Biochemist: The target is an HNH endonuclease family protein from Corynebacterium: MRVVAGRPTVTGYKRERFDVWAGSADCNTRHKVLAAWFGGSVCSLDDDSLREIPDPYTGDPVGAHEVDIDHIYPLAAAWDFGAYTWDAERRRRFGNDIETNLVPTRSAVNRDKGDASPAEWLPEDTKACDYSHRYLAVAIKWDLPVSSADWKAMATACGIRARKGTK

The starting antibody Fv, numbered sequentially along VH and VL, is: VH: EVQLLESGGGLVQPGGSLRLSCAASGFTFNKYTMSWVRQAPGKGLEWVSAITSRSIKIYYADSVKGRFTISRDNSKNTLYLQMNSLRAEDTAVYYCARLRRHGSFTFDLWGRGTLVTVSS VL: QSVLTQPPSVSAAPGQKVTISCSGSSSNIGKADVSWYQQLPGTAPKLLIYDDNKRPSGIPDRFSGSKSGTSATLGITGLQTGDEADYYCGTKDSSVFAAVFGGGTKLTVL

In silico complex, binder last:
């Protein structure tokens, strides 16, 4: 995992450069994320939110009709930190990375986060360390850096400085 | 009853220091992001600082960064503002305020305020 | 100096309607929810409108909020003398990740 001094501003970012959401209007990445988290058949027409789940950012119950799909490591941040140099296929895979970079959260919470990195925004403090682990996992998987300020915020959230040598 | 009660205001000379306190009651203090908002006499509202429920993230307005320190003690349901290197323009009523939702900067509960006067 | 622009004053007779505007930018009102606060003379602010157009419990429906683009509007109908107060809009500014307020509007009920 690489740490850099700050987040640059790189022009030319558009959500479309990450091809989100990949797939058809009836069966795309959003549908697959909802099926994985809320249950039901992948891209089945009956998705009626059979259950609530604990929101990964707040811990509060949330239903499938109440969420947006968040990029843990935001698309705009990835662009600024190096994805502008990637080819289109790599950006497409990043933008649709169901396994590591996509979680559902209440629409208002997703809007509060926007494109903020951890230096600017973390979820509710009881979820901040889990979020930080997920953020770092995405950074490692995709060979993306974090800023020094992002690292400090995430380390504080997990108590890493208080536990020198933690694996 | 849900309330916030500020204390610690007073008269102080420029360059001096003052510590404000805000006692919370009637709600689960340790679940909320808390904030200070100030209002100079005859002027509008100005946001000062915010601190998340377990102090993981702290925000400051540029006008106070490096001079003011927000903190909280969840065991005492108390929010603090340490103000150093005070200036005449820091003269204001200081309100303790609660955010309705973490990250929204919507203030759904306010204290009655405490007056800080910075004057020679 | 306020990031959000409000008229400094408005006035109307009891029973009438007023609107108070709040003008911002794409980094604040254009991206974030708007709140409105009422400050009666000599008192602390009180949340009047949140999430652009929603009222907390206990706020009568003659108070309303709306947003279009980078502007927000507070509407007050059936004006009462007790509505005489200062009114502030507020939101988040994403460019500095900080709370910002309008300069306030003094409502006089004549």
């Amino acid at each position: 995992m690489r740490v850099v001094a700050g987040r640059p501003t790189v022009t030319g970012y558009k959500r479309e450069r990450f091809d989100v959401w990949a797939g058809s209007a009836d069966c795309n990445t959003r549908h697959k994320v909802l099926a994985a988290w809320f249950g039901g058949s992948v891209c089945s027409l009956d998705d009626d939110s059979l259950r609530e789940i604990p929101d990964p950012y707040t811990g509060d119950p949330v239903g499938a009709h109440e969420v947006d799909i968040d990029h843990i490591y935001p698309l705009a941040a990835a662009w600024d930190f190096g994805a502008y140099t990637w080819d289109a296929e790599r950006r497409r895979r990043f933008g649709n990375d169901i396994e590591t970079n996509l979680v559902p959260t209440r629409s208002a919470v997703n809007r509060d986060k926007g494109d903020a990195s951890p230096a600017e925004w973390l979820p509710e403090d009881t979820k901040a360390c889990d979020y930080s682990h997920r953020y770092l996992a995405v950074a490692i998987k995709w060979d993306l850096p974090v800023s020094s300020a992002d690292w400090k915020a995430m380390a504080t959230a997990c108590g890493i400085r208080a536990r020198k040598g933690t694996k | 009853e849900v309330q916030l009660l500020e204390s610690g205001g007073g008269l102080v000379q420029p360059g001096g220091s003052l510590r404000l306190s805000c006692a919370a009651s009637g709600f689960t203090f340790n679940k909320y992001t808390m904030s200070w908002v100030r209002q100079a006499p005859g002027k509008g509202l100005e946001w000062v600082s915010a601190i998340t429920s377990r102090s993981i993230k702290i925000y400051y307005a540029d006008s106070v960064k490096g001079r003011f320190t927000i903190s909280r003690d969840n065991s005492k349901n108390t929010l603090y503002l340490q103000m150093n290197s005070l200036r005449a323009e820091d003269t204001a009523v200081y309100y303790c305020a609660r955010l309705r939702r973490h990250g929204s900067f919507t203030f759904d509960l306010w204290g009655r305020g405490t007056l800080v006067t910075v004057s020679s | 100096q306020s990031v959000l622009t409000q008229p400094p004053s408005v006035s109307a007779a009891p029973g009438q309607k007023v609107t108070i505007s709040c003008s911002g930018s794409s980094s604040n009102i254009g991206k974030a929810d708007v709140s409105w606060y009422q400050q009666l003379p000599g008192t602390a602010p009180k949340l009047l409108i949140y999430d652009d157009n929603k009222r907390p419990s206990g706020i009568p429906d003659r108070f309303s909020g709306s947003k279009s683009g980078t502007s927000a509007t507070l509407g007050i109908t059936g004006l009462q003398t007790g509505d005489e107060a200062d009114y502030y809009c507020g939101t988040k500014d994403s460019s500095v990740f900080a709370a910002v307020f309008g300069g306030g509007t003094k409502l006089t009920v004549l």

Structural biologist: Every structure and binding outcome here comes from a model, not a measurement.

Biochemist: The first trial is VH Ser53→Arg/Gly103→Asp. Ser53 hydrogen-bonds to target Glu124 and Asp125, while Gly103 grazes target Asp112. Frankly, is this bad news for binding?

Structural biologist: Yes, predicted binding suffers badly, and no reliable pose emerges. Arginine may crowd the serine's site, or aspartate may repel Asp112. The starting design remains the parent.

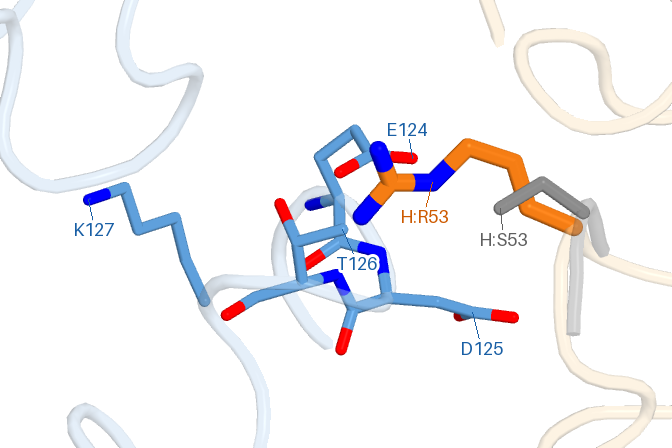
VH Ser53→Arg overlaid near target Glu124 and Asp125, with the old side chain gray, the new one orange and target residues blue. The close-ups each come from a single predicted structure, whose polar contacts are dashed; the text follows the consensus of the predictions, so the two can differ.

Biochemist: Take VH Thr52→Phe/Ser53→Asp with VL Asp33→Tyr. Thr52 and Ser53 hydrogen-bond to target Asp125, and Asp33 forms a salt bridge with target Arg111. Does this affect binding at all?

Structural biologist: Yes, the model weakens it sharply and cannot place the antibody confidently. Trading two hydroxyls for a ring and a negative charge probably suits that acidic patch poorly.

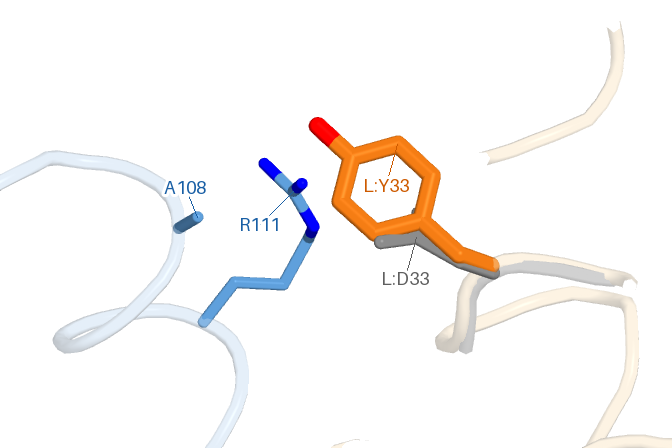
VL Asp33→Tyr overlaid near target Ala108 and Arg111.

Biochemist: Give me the expected outcome of VH Ile56→Trp/His102→Lys/Ser104→His. Ile56 rests against target Asp125 and Ala157, His102 hydrogen-bonds to target Leu122's backbone, and Ser104 brushes target Asp112.

Structural biologist: Likely much impaired relative to the parent. The pose is uncertain, but tryptophan and histidine add bulk where space may be short.

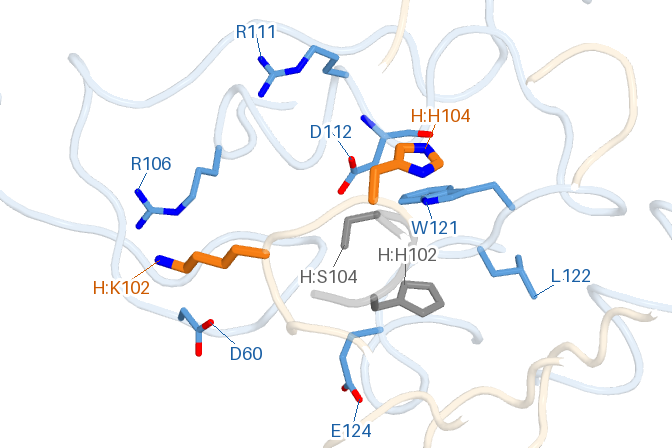
VH His102→Lys/Ser104→His overlaid near target Asp112, Leu122 and Glu124.

Biochemist: Try VH Asp108→Gly with VL Asp33→Ser. Asp108 has no lasting target contact, while Asp33 pairs with target Arg111. Could this cost some grip?

Structural biologist: No, the predicted grip tightens, making this the parent. Ser33 only skims target Arg111 and Asp112, Gly108 stays clear, and VH His102 gains a hydrogen bond to target Pro123's backbone. Shedding two negative charges near an acidic surface may outweigh the lost salt bridge.

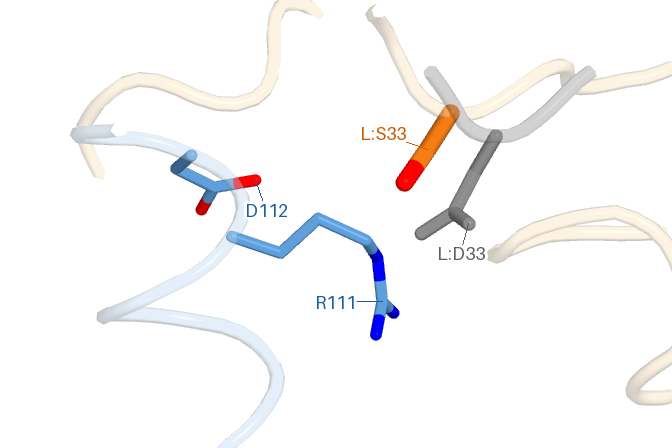
VL Asp33→Ser beside target Arg111 and Asp112.

Biochemist: Is VH Arg100→Leu/His102→Tyr with VL Ala99→Gly an improvement? Only His102 engages the target, hydrogen-bonding to the Leu122 and Pro123 backbone and leaning on Glu124.

Structural biologist: No, a large predicted regression, without a dependable pose. Tyrosine may be unable to reproduce those bonds in this setting, though any of the three swaps could contribute.

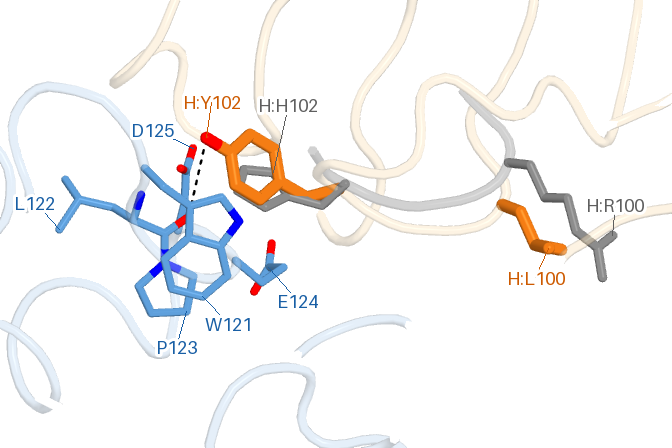
VH Arg100→Leu/His102→Tyr near target Leu122, Pro123 and Glu124.

Biochemist: In VH Arg54→Tyr/Arg101→Ile, Arg54 lies against target Asp125 and Thr126, and Arg101 touches target Ala108 and pairs with Asp112. Is that bad news?

Structural biologist: Yes, modelled binding suffers greatly and the placement becomes doubtful. Both swaps remove positive charge beside target aspartates, which plausibly hurts.

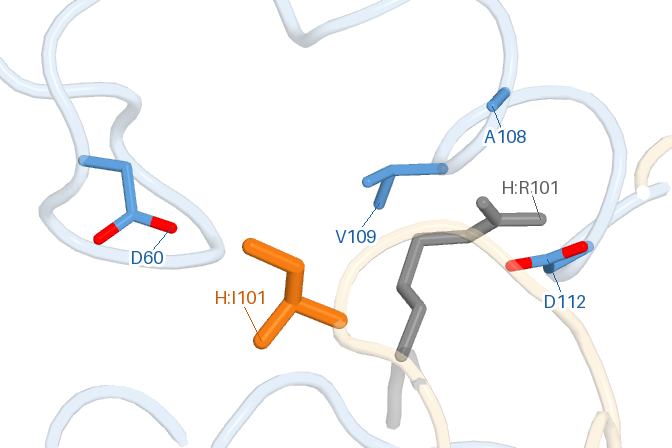
VH Arg101→Ile overlaid near target Ala108 and Asp112.

Biochemist: Does VH Lys57→Leu/His102→Tyr with VL Ala32→Gly do anything? Lys57 grazes target Ala119, His102 bonds to the backbone of target Leu122 and Pro123, and Ala32 makes no stable contact.

Structural biologist: Yes, it strengthens predicted binding and becomes the parent. The pose shifts. Leu57 nestles against target Ala119, Trp121 and Leu122, while Tyr102 lies against target Thr58, Arg106 and Val109 and hydrogen-bonds to Asp60. Gly32 stays clear.

VH Arg101 gains a salt bridge to target Asp60, and VH Tyr59 bonds to target Glu120's backbone, though VH Ser55 and Ile56 lose backbone bonds to target Asp125. Since Tyr102 fared badly with other partners, I suspect it needs this shifted pose, perhaps supported by leucine's hydrophobic packing.

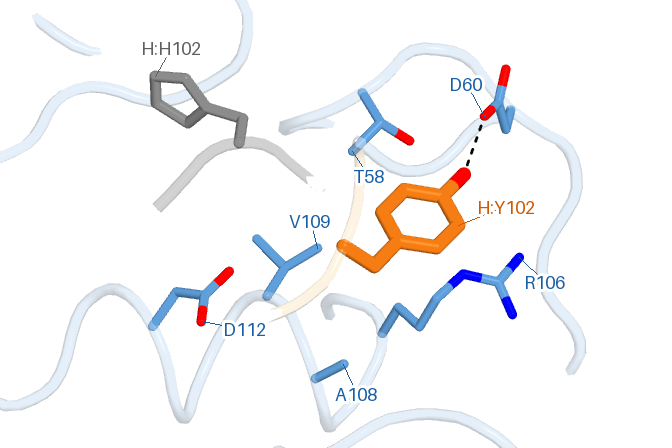
VH His102→Tyr near target Thr58, Asp60, Arg106 and Val109, with the old binder laid onto the new pose.

Biochemist: What do you expect from VH Leu99→Ala with VL Ala99→Gly? Neither residue holds on to the target.

Structural biologist: Binding is likely far poorer than the parent's, with no trustworthy pose. Contacts don't explain it; smaller side chains might leave the binder's loops less well supported.

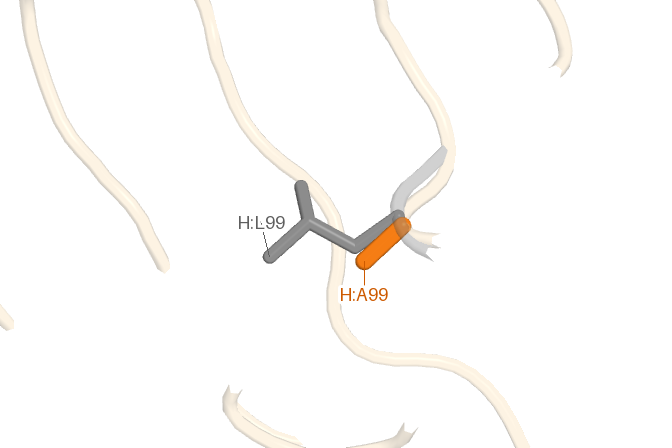
VH Leu99→Ala overlaid, with no target residue close enough to draw.

Biochemist: Could VH Arg100→Leu/Gly103→Ser with VL Ala99→Gly loosen the grip? Only Gly103 makes contact, through a backbone hydrogen bond to target Asp112.

Structural biologist: No, the computed grip tightens, and this becomes the parent. Ser103 merely brushes Asp112, and the other two stay clear. VL Lys92 gains a salt bridge to target Asp112, while VL Asp51 loses one to target Arg111. The benefit may come indirectly from loop shape. Gly99 is tolerated here, casting suspicion on VH Leu99→Ala in the previous trial.

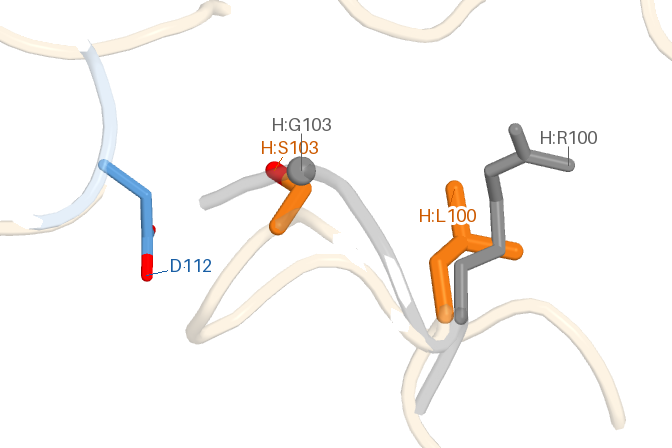
VH Arg100→Leu/Gly103→Ser near target Asp112.

Biochemist: Does VH Ile56→Leu/Ser103→Arg with VL Lys92→Arg improve things? Ile56 sits against target Asp125 and Ala157, Ser103 skims target Asp112, and Lys92 holds Asp112 by a salt bridge and a hydrogen bond.

Structural biologist: No, the model shows a steep regression and no convincing pose. Two arginines may overcrowd Asp112 despite their favorable charge, or leucine's different branching may fit poorly.

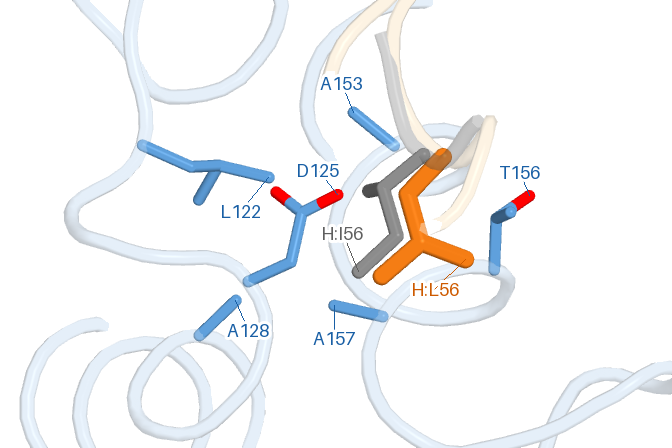
VH Ile56→Leu overlaid near target Asp125 and Ala157.

Biochemist: VL Ser95→Arg/Val96→Leu changes two CDR-L3 residues without persistent target contacts. Honestly, is that bad news?

Structural biologist: No, the prediction is about neutral, so the parent stays. Neither new side chain engages the target, which probably explains the tolerance.

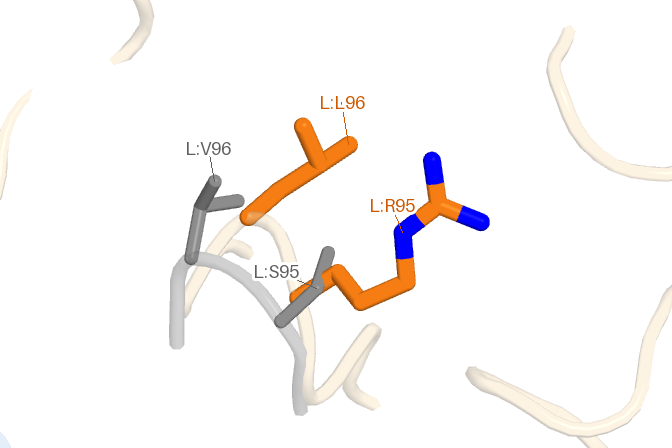
VL Ser95→Arg/Val96→Leu, with no target residue close enough to draw.

Biochemist: Does VH Ser53→Lys/Tyr59→Lys change anything? Ser53's backbone bonds to target Asp125, and Tyr59 lies along target Glu120, bonding to its backbone.

Structural biologist: Yes, it greatly weakens predicted binding. Yet Lys53 forms a salt bridge with target Glu124, and Lys59 keeps the Glu120 contacts. VL Asp51 regains its bridge to target Arg111, while VL Lys92 loses its bridge to target Asp112. These contacts don't explain so large a drop; perhaps flexible lysines cost too much to pin down.

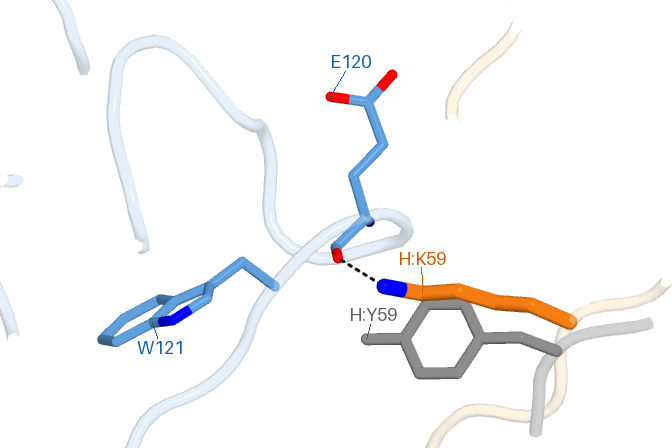
VH Tyr59→Lys beside target Glu120 and Trp121.

Biochemist: What is the expected result of VH Ser55→Gly/Ser103→Val? The serines lightly touch target Asp125 and Asp112, respectively.

Structural biologist: Likely far worse than the parent, with the pose unresolved. Glycine could make CDR-H2 too flexible, or branched, nonpolar valine could sit badly beside Asp112.

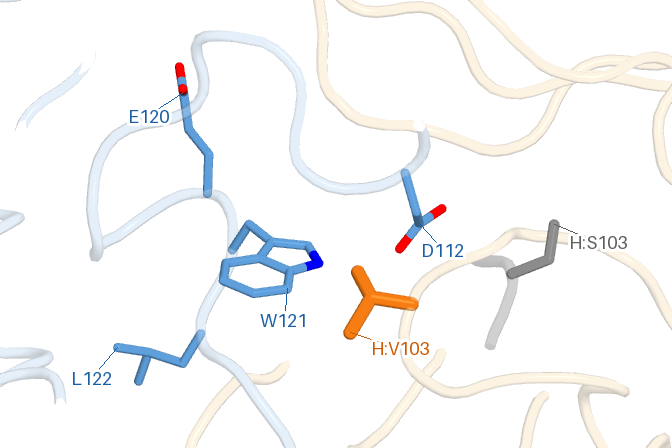
VH Ser103→Val overlaid near target Asp112 and Trp121.

Biochemist: Might VH Arg101→Tyr with VL Asp51→Asn/Phe97→Val cost some grip? Arg101 bridges target Asp60 and Glu124, Asp51 grazes target Ala108 and Arg111, and Phe97 rests on target Glu120.

Structural biologist: Yes, the modelled grip loosens drastically, leaving no credible pose. Tyrosine cannot form those salt bridges and valine offers less packing surface, so either could contribute.

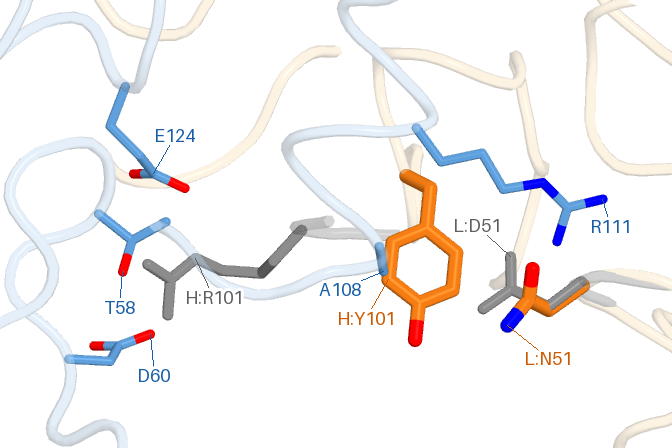
VH Arg101→Tyr and VL Asp51→Asn overlaid near target Asp60, Arg111 and Glu124.

Biochemist: Is VH Ser104→Thr with VL Ser33→Asp/Asp51→Ser an improvement? Ser104 hydrogen-bonds to target Asp112 through backbone and side chain, Ser33 bonds to target Arg111, and Asp51 skims that same arginine.

Structural biologist: No, a major predicted regression, with no settled pose. Threonine's extra methyl may disturb the bonds to Asp112, or the restored Asp33 may bring unwelcome charge near it.

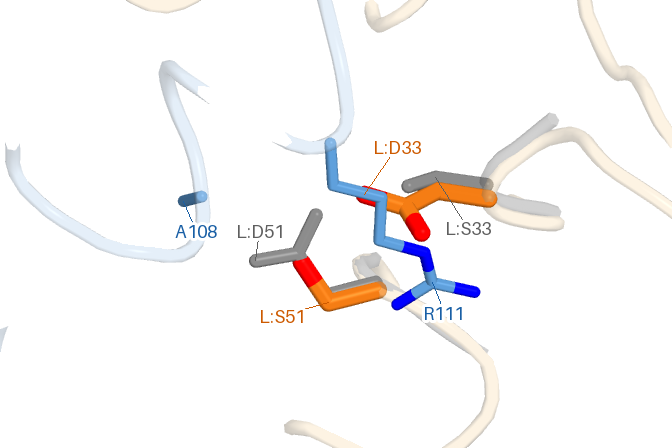
VL Ser33→Asp/Asp51→Ser overlaid near target Ala108 and Arg111.

Biochemist: Which design comes out best overall?

Structural biologist: The one from trial nine, with a confident interface and far better predicted binding than the start. It carries VH Lys57→Leu/Arg100→Leu/His102→Tyr/Gly103→Ser/Asp108→Gly and VL Ala32→Gly/Asp33→Ser/Ala99→Gly.

Its sequence is: VH: EVQLLESGGGLVQPGGSLRLSCAASGFTFNKYTMSWVRQAPGKGLEWVSAITSRSILIYYADSVKGRFTISRDNSKNTLYLQMNSLRAEDTAVYYCARLLRYSSFTFGLWGRGTLVTVSS VL: QSVLTQPPSVSAAPGQKVTISCSGSSSNIGKGSVSWYQQLPGTAPKLLIYDDNKRPSGIPDRFSGSKSGTSATLGITGLQTGDEADYYCGTKDSSVFAGVFGGGTKLTVL

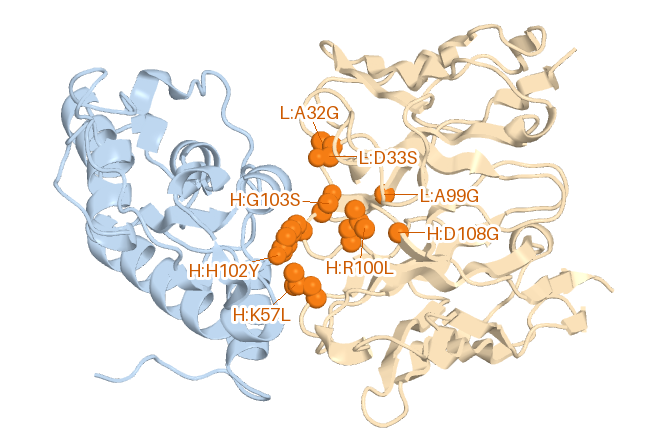
The final complex, with the target pale blue, the binder pale orange and side chains differing from the start as orange spheres.

Biochemist: So what does this target want from a binder?

Structural biologist: The predictions favor small hydroxyl residues and well-placed positive charges against its acidic groups. VH Thr52, Ser53 and Arg54 hydrogen-bond to target Asp125, the latter two through their backbones. VH Arg101 bridges target Asp60 and Glu124, while VH Ser104 and VL Lys92 hold target Asp112. VL Lys31 pairs with target Asp115, and VL Ser33 and Asp52 meet target Arg111.

They also favor aliphatic packing, with VH Ile56 on target Ala157 and VH Leu57 on target Ala119, Trp121 and Leu122. Aromatic rings complete the interface: VH Tyr59 and VL Phe97 on target Glu120, and VH Tyr102 beside target Asp60 and Val109.

Swaps always come in groups, so the cautions are tentative. The predictions argue against charge at VH 53, anything larger than serine at VH 103 or 104, removing VH Arg101, and shrinking VH Leu99. An extra salt bridge is no guarantee of better predicted binding.